Researcher: The target is an SH3 domain-containing protein from Pseudomonadota.

Target sequence: MHYIFPDGTFVIATKSYQRFYDDPIVLKAGEAALPIGGKETDIEGWLWCRGDDGREGWVPESWLRQDGSRRIAIRDYNAIELSVASGDRLALIFSEGGYLFCRSREGETGWLPDGIMRLDAGN

Starting nanobody, numbered sequentially along the chain: EVQLVESGGGLVQTGGSLRLSCTASGSLSSFNIMGWYRQVPGTQYELVAGIRSSGYTSYEDSVKGRFTISRDNAKNTLYLQMNSLKPEDTGMYYCAGQKNKRDPPSWGQGTQVTVSS

The predicted pose of the binder on its target:
Amino acid sequence: MHYIFPDGTFVIATKSYQRFYDDPIVLKAGEAALPIGGKETDIEGWLWCRGDDGREGWVPESWLRQDGSRRIAIRDYNAIELSVASGDRLALIFSEGGYLFCRSREGETGWLPDGIMRLDAGN
Amino acid sequence: EVQLVESGGGLVQTGGSLRLSCTASGSLSSFNIMGWYRQVPGTQYELVAGIRSSGYTSYEDSVKGRFTISRDNAKNTLYLQMNSLKPEDTGMYYCAGQKNKRDPPSWGQGTQVTVSS
């Protein structure tokens, strides 16, 4: 489920996380993503895809429209993840399929698993 | 539950070569992401080279042109060919892979590479 959060929403990492892969799939709206995963590699709401430039990564299924046998990005997408230390505070932008898209204090953006994050309700 | 086992590390002189191997207890094709990582003690892991399920490869800038990641599906083995080795390449090298987005990566035990001047 895609959910957009109000400005000023923050999350705190409850444990460290280091991103595992670099140079993942990036799509502009209108670009094709070829699903090349399967039952063992995909998870609910996310497909493992290959872009036209050969980069691969998980793409939210709801961000793709079907065009015959192809999947087409309906918005710009970058699969890059962030790395965080326990206690890091990040701006929360939106959530999708068990993952959060965040902005670090340094201004970097990327995905983090929601299971290692908590909402900063101390506001 | 896939186990990864590295081999091929050792002591080598500057300019020398090593080939690291990583054998999986299950099929390598079950990993969307595989790679070689290295760690100098007291630091975070550094991704050295990665390979994706369709064969797309990526390299850390300091090893481009010197290192080559590859896999041999018939032998169920991932390789890292390391040429023109430098003292800066010294470290513990790990094979790792991730099957899907929610599973934690699988890691090998590591193999030591030491490059002497």

Modeller: Every structure and every effect on binding here is inferred by computation, and none is measured.

Researcher: Round 1 is S54D in the nanobody's CDR2, where the serine hydrogen-bonds to target E56 through both side chain and backbone. How does it fare?

Modeller: It ranks far worse, and the complex can no longer be placed with confidence. Aspartate probably brings a negative charge too close to E56. The starting design remains the running best.

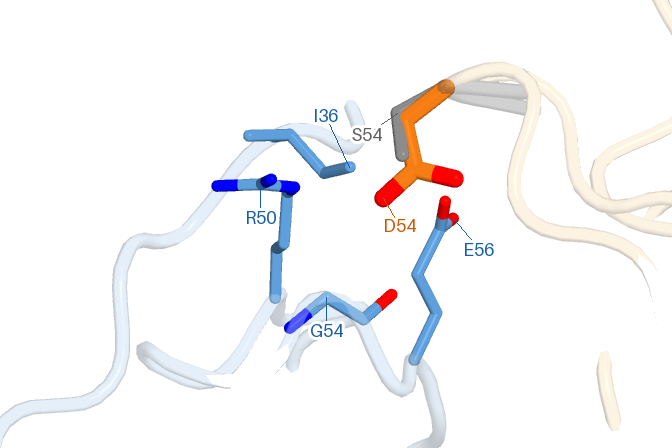
S54D laid onto the earlier pose near target R50, G54 and E56, with the old side chain gray, the new one orange and target residues blue. Each close-up shows one of several predicted models, with close polar atoms joined by dashes; the discussion ignores those that don't recur across predictions.

Researcher: What about N32L in CDR1? The asparagine lies against target T41 and W48.

Modeller: That ranks better and becomes the running best. Leucine keeps both contacts and also reaches target W58. A nonpolar side chain likely suits the two tryptophans better than an amide, which is costly to take out of water.

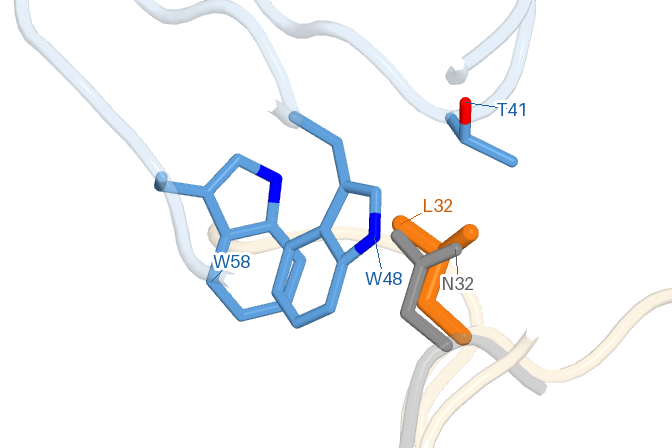
N32L with target T41, W48 and W58.

Researcher: In CDR3, Q98 rests against target F20 and W58. What does Q98I do?

Modeller: By the score it is far inferior, with no reliable binding mode, so Q98 stays. Aromatic neighbours don't guarantee that a hydrophobic residue fits. Isoleucine branches next to the backbone and may be the wrong shape for a space that slender glutamine can occupy.

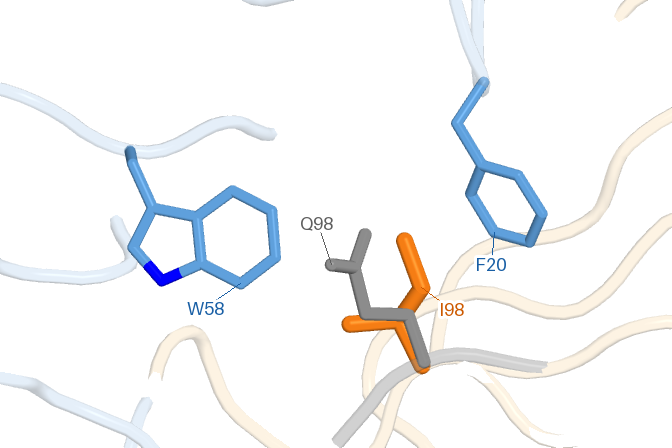
Q98I laid onto the earlier pose beside target F20 and W58.

Researcher: Nearby, N100 touches target T41 and I43 and hydrogen-bonds to the backbone of E40. And N100S?

Modeller: The ranking is about level, and the running best is unchanged. Serine loses I43 but still touches T41 and bonds to its backbone. One small, neutral polar group seems able to stand in for another here.

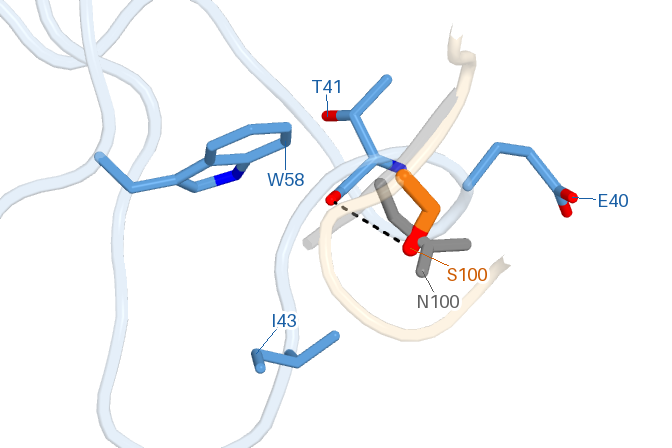
N100S with target E40, T41, I43 and W58.

Researcher: Round 5 is A96E, at the base of CDR3, where the alanine contacts target F20.

Modeller: This ranks far worse and yields no trustworthy complex. F20 is also surrounded by the nanobody's I33, Y37, Q98, P105 and W107, so a longer, charged side chain probably has neither room nor access to water.

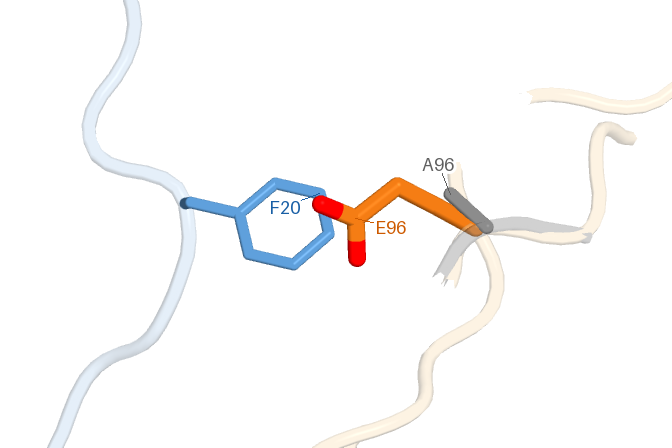
A96E laid onto the earlier pose beside target F20.

Researcher: And A96V, with that same alanine against F20?

Modeller: Valine is also far inferior by the score, again without a dependable pose. Since it is uncharged, size is the simplest explanation for both results: even two extra methyl groups may crowd the pocket around F20. Alanine stays.

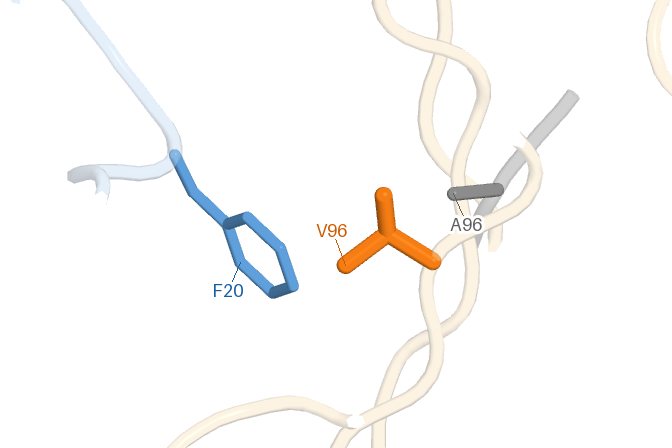
A96V beside target F20.

Researcher: K101 in CDR3 lies against target I43, W46, W58 and Y99, and its backbone hydrogen-bonds to Y99. How does K101M compare?

Modeller: It ranks better and is carried forward along with L32. Methionine touches the same four residues, and its backbone now bonds to the backbone of target T41 instead. The nanobody's R102 gains bonds to the target backbone at K39, E40 and D42, while its R52 loses touch with W48. Methionine likely offers lysine's flexible reach without putting a charge in a hydrophobic pocket.

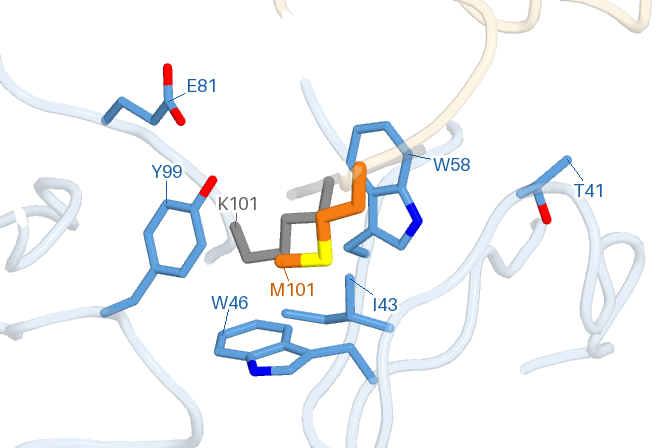
K101M with target T41, I43, W46, W58 and Y99.

Researcher: Round 8 is I33Y in CDR1. The isoleucine touches four target aromatics: F20, Y21, W48 and W58.

Modeller: The variant ranks far worse, so I33 stays. Tyrosine keeps F20 and Y21 and hydrogen-bonds to D22, but loses both tryptophans. The nanobody's R52 also leaves Y21 and bonds to the backbone of D23. The larger ring may disturb the packing it shares with that arginine.

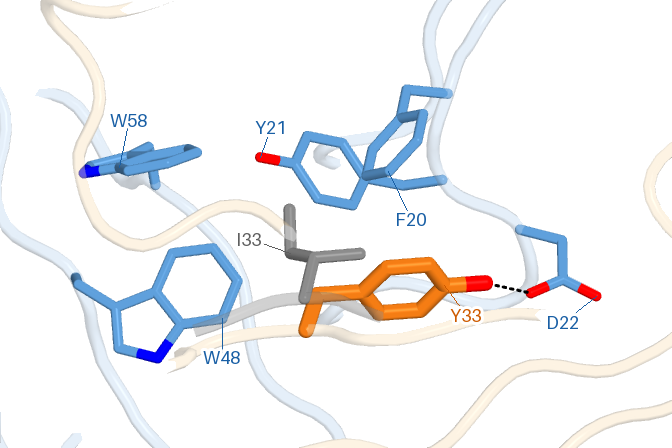
I33Y with target F20, Y21, D22, W48 and W58.

Researcher: Back to the nanobody's Q98, against target F20 and W58. What happens with Q98Y?

Modeller: It comes out far inferior by the score, and its placement on the target is uncertain. Neither a branched side chain nor a ring replaces glutamine, which suggests that its narrow shape, its amide or both matter.

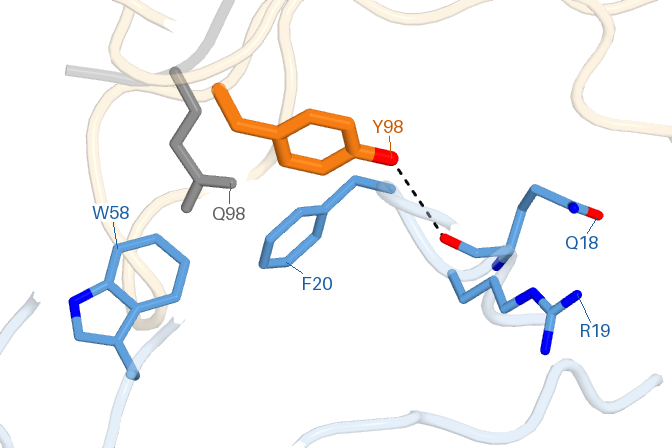
Q98Y with target Q18, R19, F20 and W58.

Researcher: M101 sits among target I43, W46, W58 and Y99, with its backbone bonded to T41. How about M101I?

Modeller: That ranks far worse, with no convincing docked arrangement, and methionine is kept. Being hydrophobic is apparently not enough. Lysine and methionine are both long and unbranched, whereas isoleucine may fall short of the pocket or strain the loop.

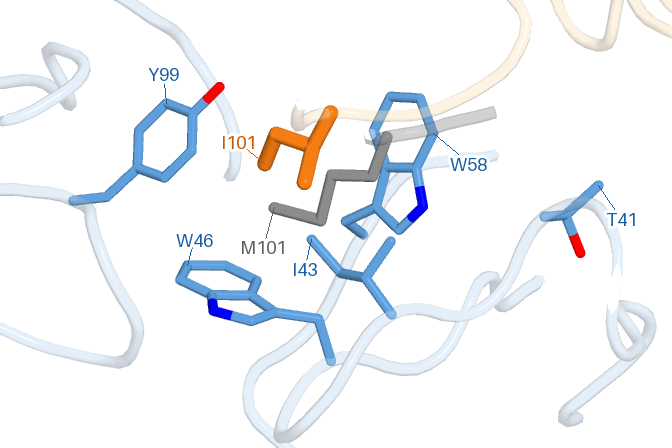
M101I with target T41, I43, W46, W58 and Y99.

Researcher: Round 11 is S58G in the nanobody's CDR2. The serine only grazes target D22 and D23.

Modeller: Glycine ranks worse and isn't kept. It makes no consistent contact with the target, but so small a loss hardly explains the result. The extra backbone freedom of glycine might loosen this part of CDR2.

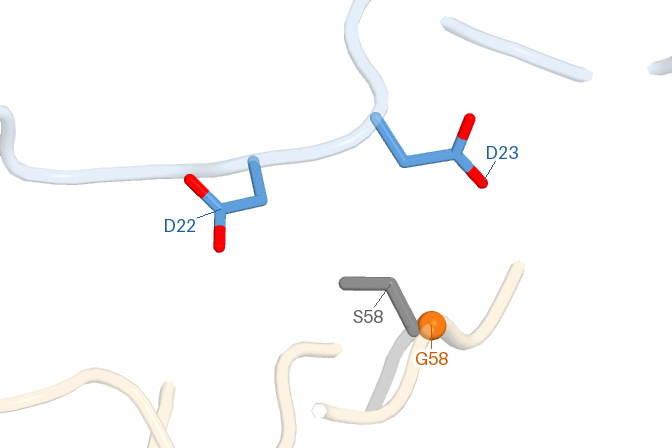
S58G near target D22 and D23.

Researcher: Also in CDR2, R52 touches target Y21 and E56 and hydrogen-bonds to the backbone of D22. What does R52F give?

Modeller: A design that is superior by the score, and the new running best. Phenylalanine gives up the hydrogen bond but contacts Y21, D23, P24, W48, R55 and E56. The nanobody's S53 and S54 pick up target R50, and S54 bonds to the backbone of G54, though I33 loses W58. Despite the acidic residues nearby, a flat ring seems to fill this site better than a positive side chain.

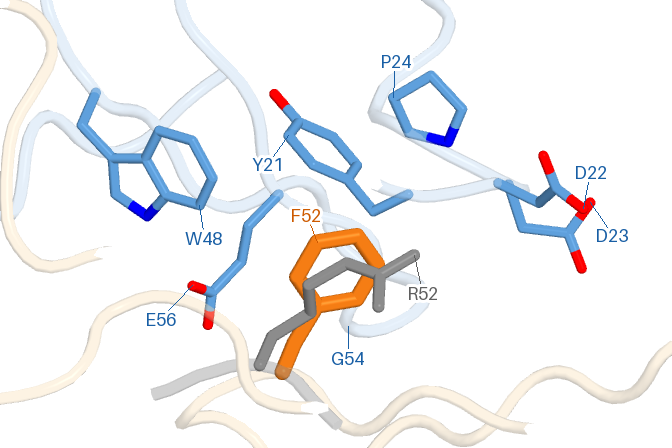
R52F with target Y21, D22, D23, P24, W48 and E56.

Researcher: Round 13 applies I33Y to this design, in which the isoleucine touches target F20 and Y21.

Modeller: This time it ranks about the same, and I33 is retained. Tyrosine holds both contacts, although the nanobody's F52 loses Y21 and R55. The mutation that was so costly alongside R52 is tolerated alongside F52, perhaps because position 33 no longer has tryptophan contacts to lose.

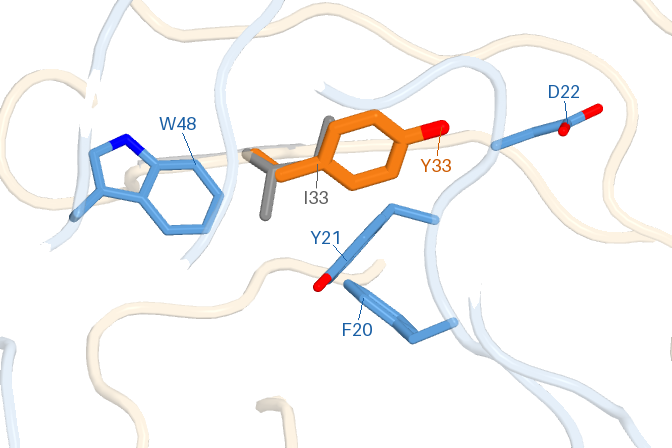
I33Y with target F20, Y21, D22 and W48.

Researcher: R102 in CDR3 bonds to the target backbone at K39, E40 and D42 and leans on I43. What about R102I?

Modeller: The score shows no real difference, so arginine stays. Isoleucine keeps only the I43 contact. The lost hydrogen bonds may be worth little, as often happens at an exposed edge where water competes for the same groups.

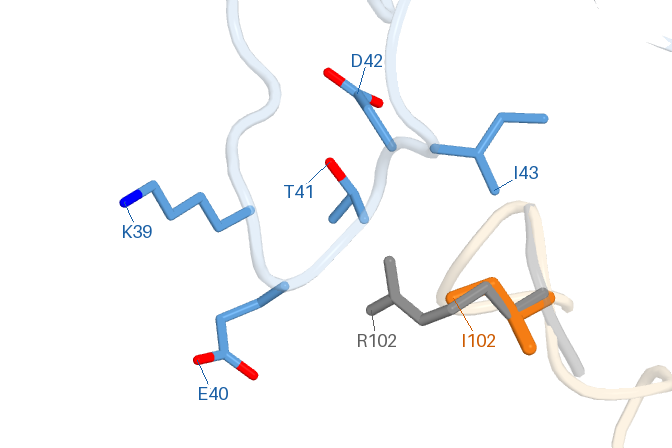
R102I with target K39, E40, D42 and I43.

Researcher: Next is S53P in CDR2. The serine hydrogen-bonds to target R50 and E56.

Modeller: Proline ranks far worse and is dropped. It touches W48 but makes neither bond, and the nanobody's S54 pulls away from R50 and G54 while F52 loses R55. Regained contacts, I33 with target W58 and M101 with Y99, don't compensate. Proline's rigid backbone probably distorts the CDR2 turn.

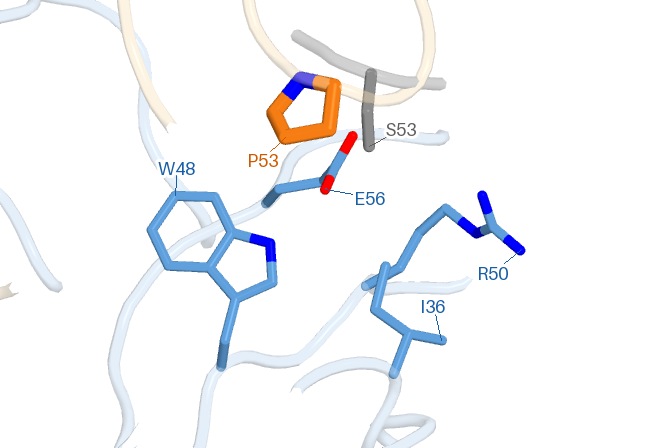
S53P with target I36, W48, R50 and E56.

Researcher: In the running best, the nanobody's N100 touches just target T41. How does N100D do?

Modeller: It is far inferior by the score, so asparagine remains. Aspartate only brushes E40, T41, I43 and W58. The backbone bond from M101 to target T41 goes, as do the contacts of Q98 with W58 and F52 with Y21. Aspartate is nearly asparagine's shape and neutral serine is tolerated, so the likely cause is negative charge near target E40 and D42.

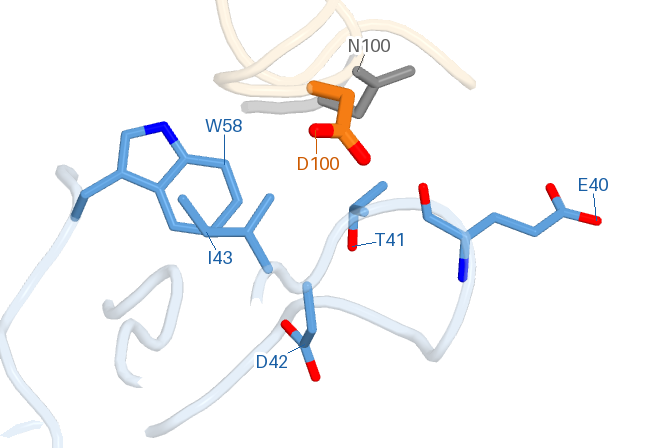
N100D with target E40, T41, D42, I43 and W58.

Researcher: Round 17 is S53R, replacing the serine that bonds to target R50 and E56.

Modeller: It ranks worse, leaving the running best as it is. Arginine reaches the backbone of target I36 instead, and the nanobody's S54 again stops resting on R50 and G54. A long, positive side chain may be hard to accommodate beside R50.

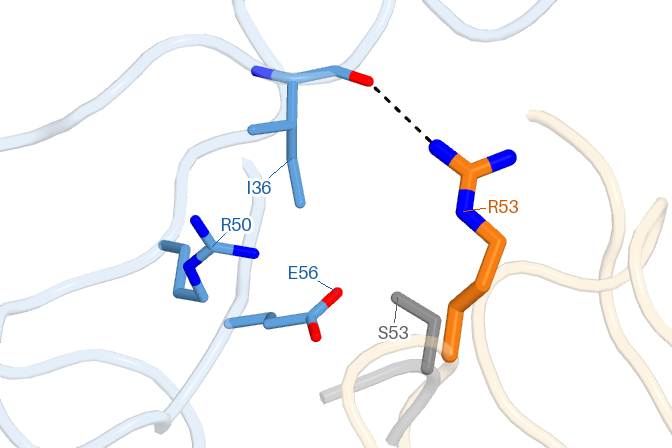
S53R with target I36, R50 and E56.

Researcher: And S53N, at that same serine next to R50 and E56?

Modeller: The two designs rank about equally, and serine is kept. Asparagine makes only faint contact with R50 and E56, so serine's bonds look dispensable. Unlike proline and arginine, it leaves the S54 contacts intact, which suggests that preserving the turn matters more.

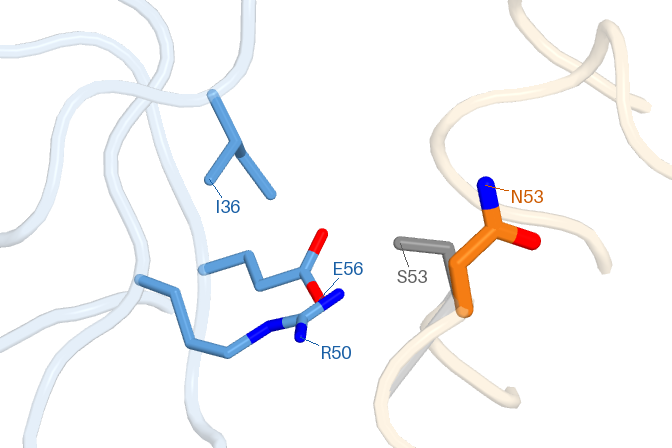
S53N with target I36, R50 and E56.

Researcher: In CDR1, L32 lies against target T41, W48 and W58. What does L32Y do?

Modeller: By the score it is inferior, so leucine stays. Tyrosine keeps all three contacts, adds G37 and hydrogen-bonds to T41. But CDR3 pays for it: Q98 loses target W58, and M101 and R102 lose their bonds to the backbone of T41 and K39, respectively. The bulkier ring probably nudges that loop out of place.

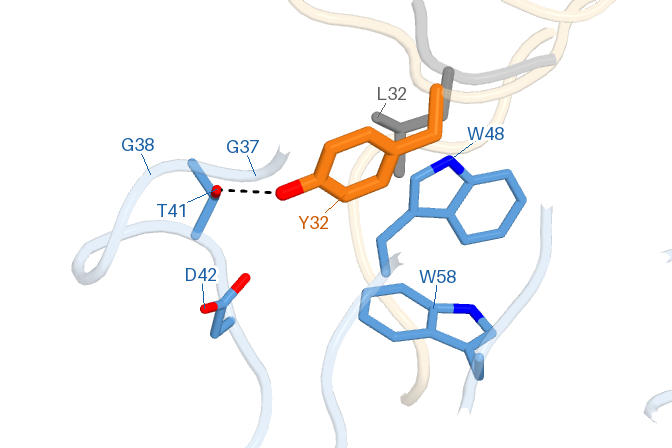
L32Y with target G37, T41, W48 and W58.

Researcher: Which design is best overall?

Modeller: The one carrying N32L, K101M and R52F. It ranks far better than the start, and its interface is predicted with confidence.

Final sequence: EVQLVESGGGLVQTGGSLRLSCTASGSLSSFLIMGWYRQVPGTQYELVAGIFSSGYTSYEDSVKGRFTISRDNAKNTLYLQMNSLKPEDTGMYYCAGQKNMRDPPSWGQGTQVTVSS

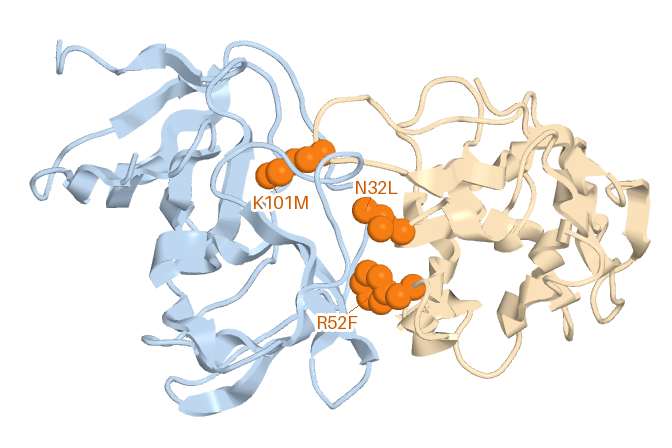
The final complex, with the target pale blue, the nanobody pale orange and the side chains that differ from the start as orange spheres.

Researcher: So what does this target want from a binder?

Modeller: The predictions favor closely fitted, uncharged side chains against its aromatic surface. On the nanobody, that means a medium aliphatic residue such as leucine at 32 for target W48 and W58, phenylalanine at 52 for Y21, P24 and W48, and long, unbranched methionine at 101 for I43, W46, W58 and Y99. Around target F20, they favor keeping tiny A96 and slender Q98, alongside the unmutated Y37, P105 and W107.

Small, neutral polar residues suit nanobody positions 53, 54, 58 and 100. Position 102 accepts arginine or isoleucine, and 33 accepts tyrosine only in the design with F52. The predictions argue against negative charge at 54 and 100, near the target's acidic residues, and against extra bulk at 32 or 96. They also disfavor isoleucine at 98 or 101, tyrosine at 98, proline or arginine at 53, and glycine at 58.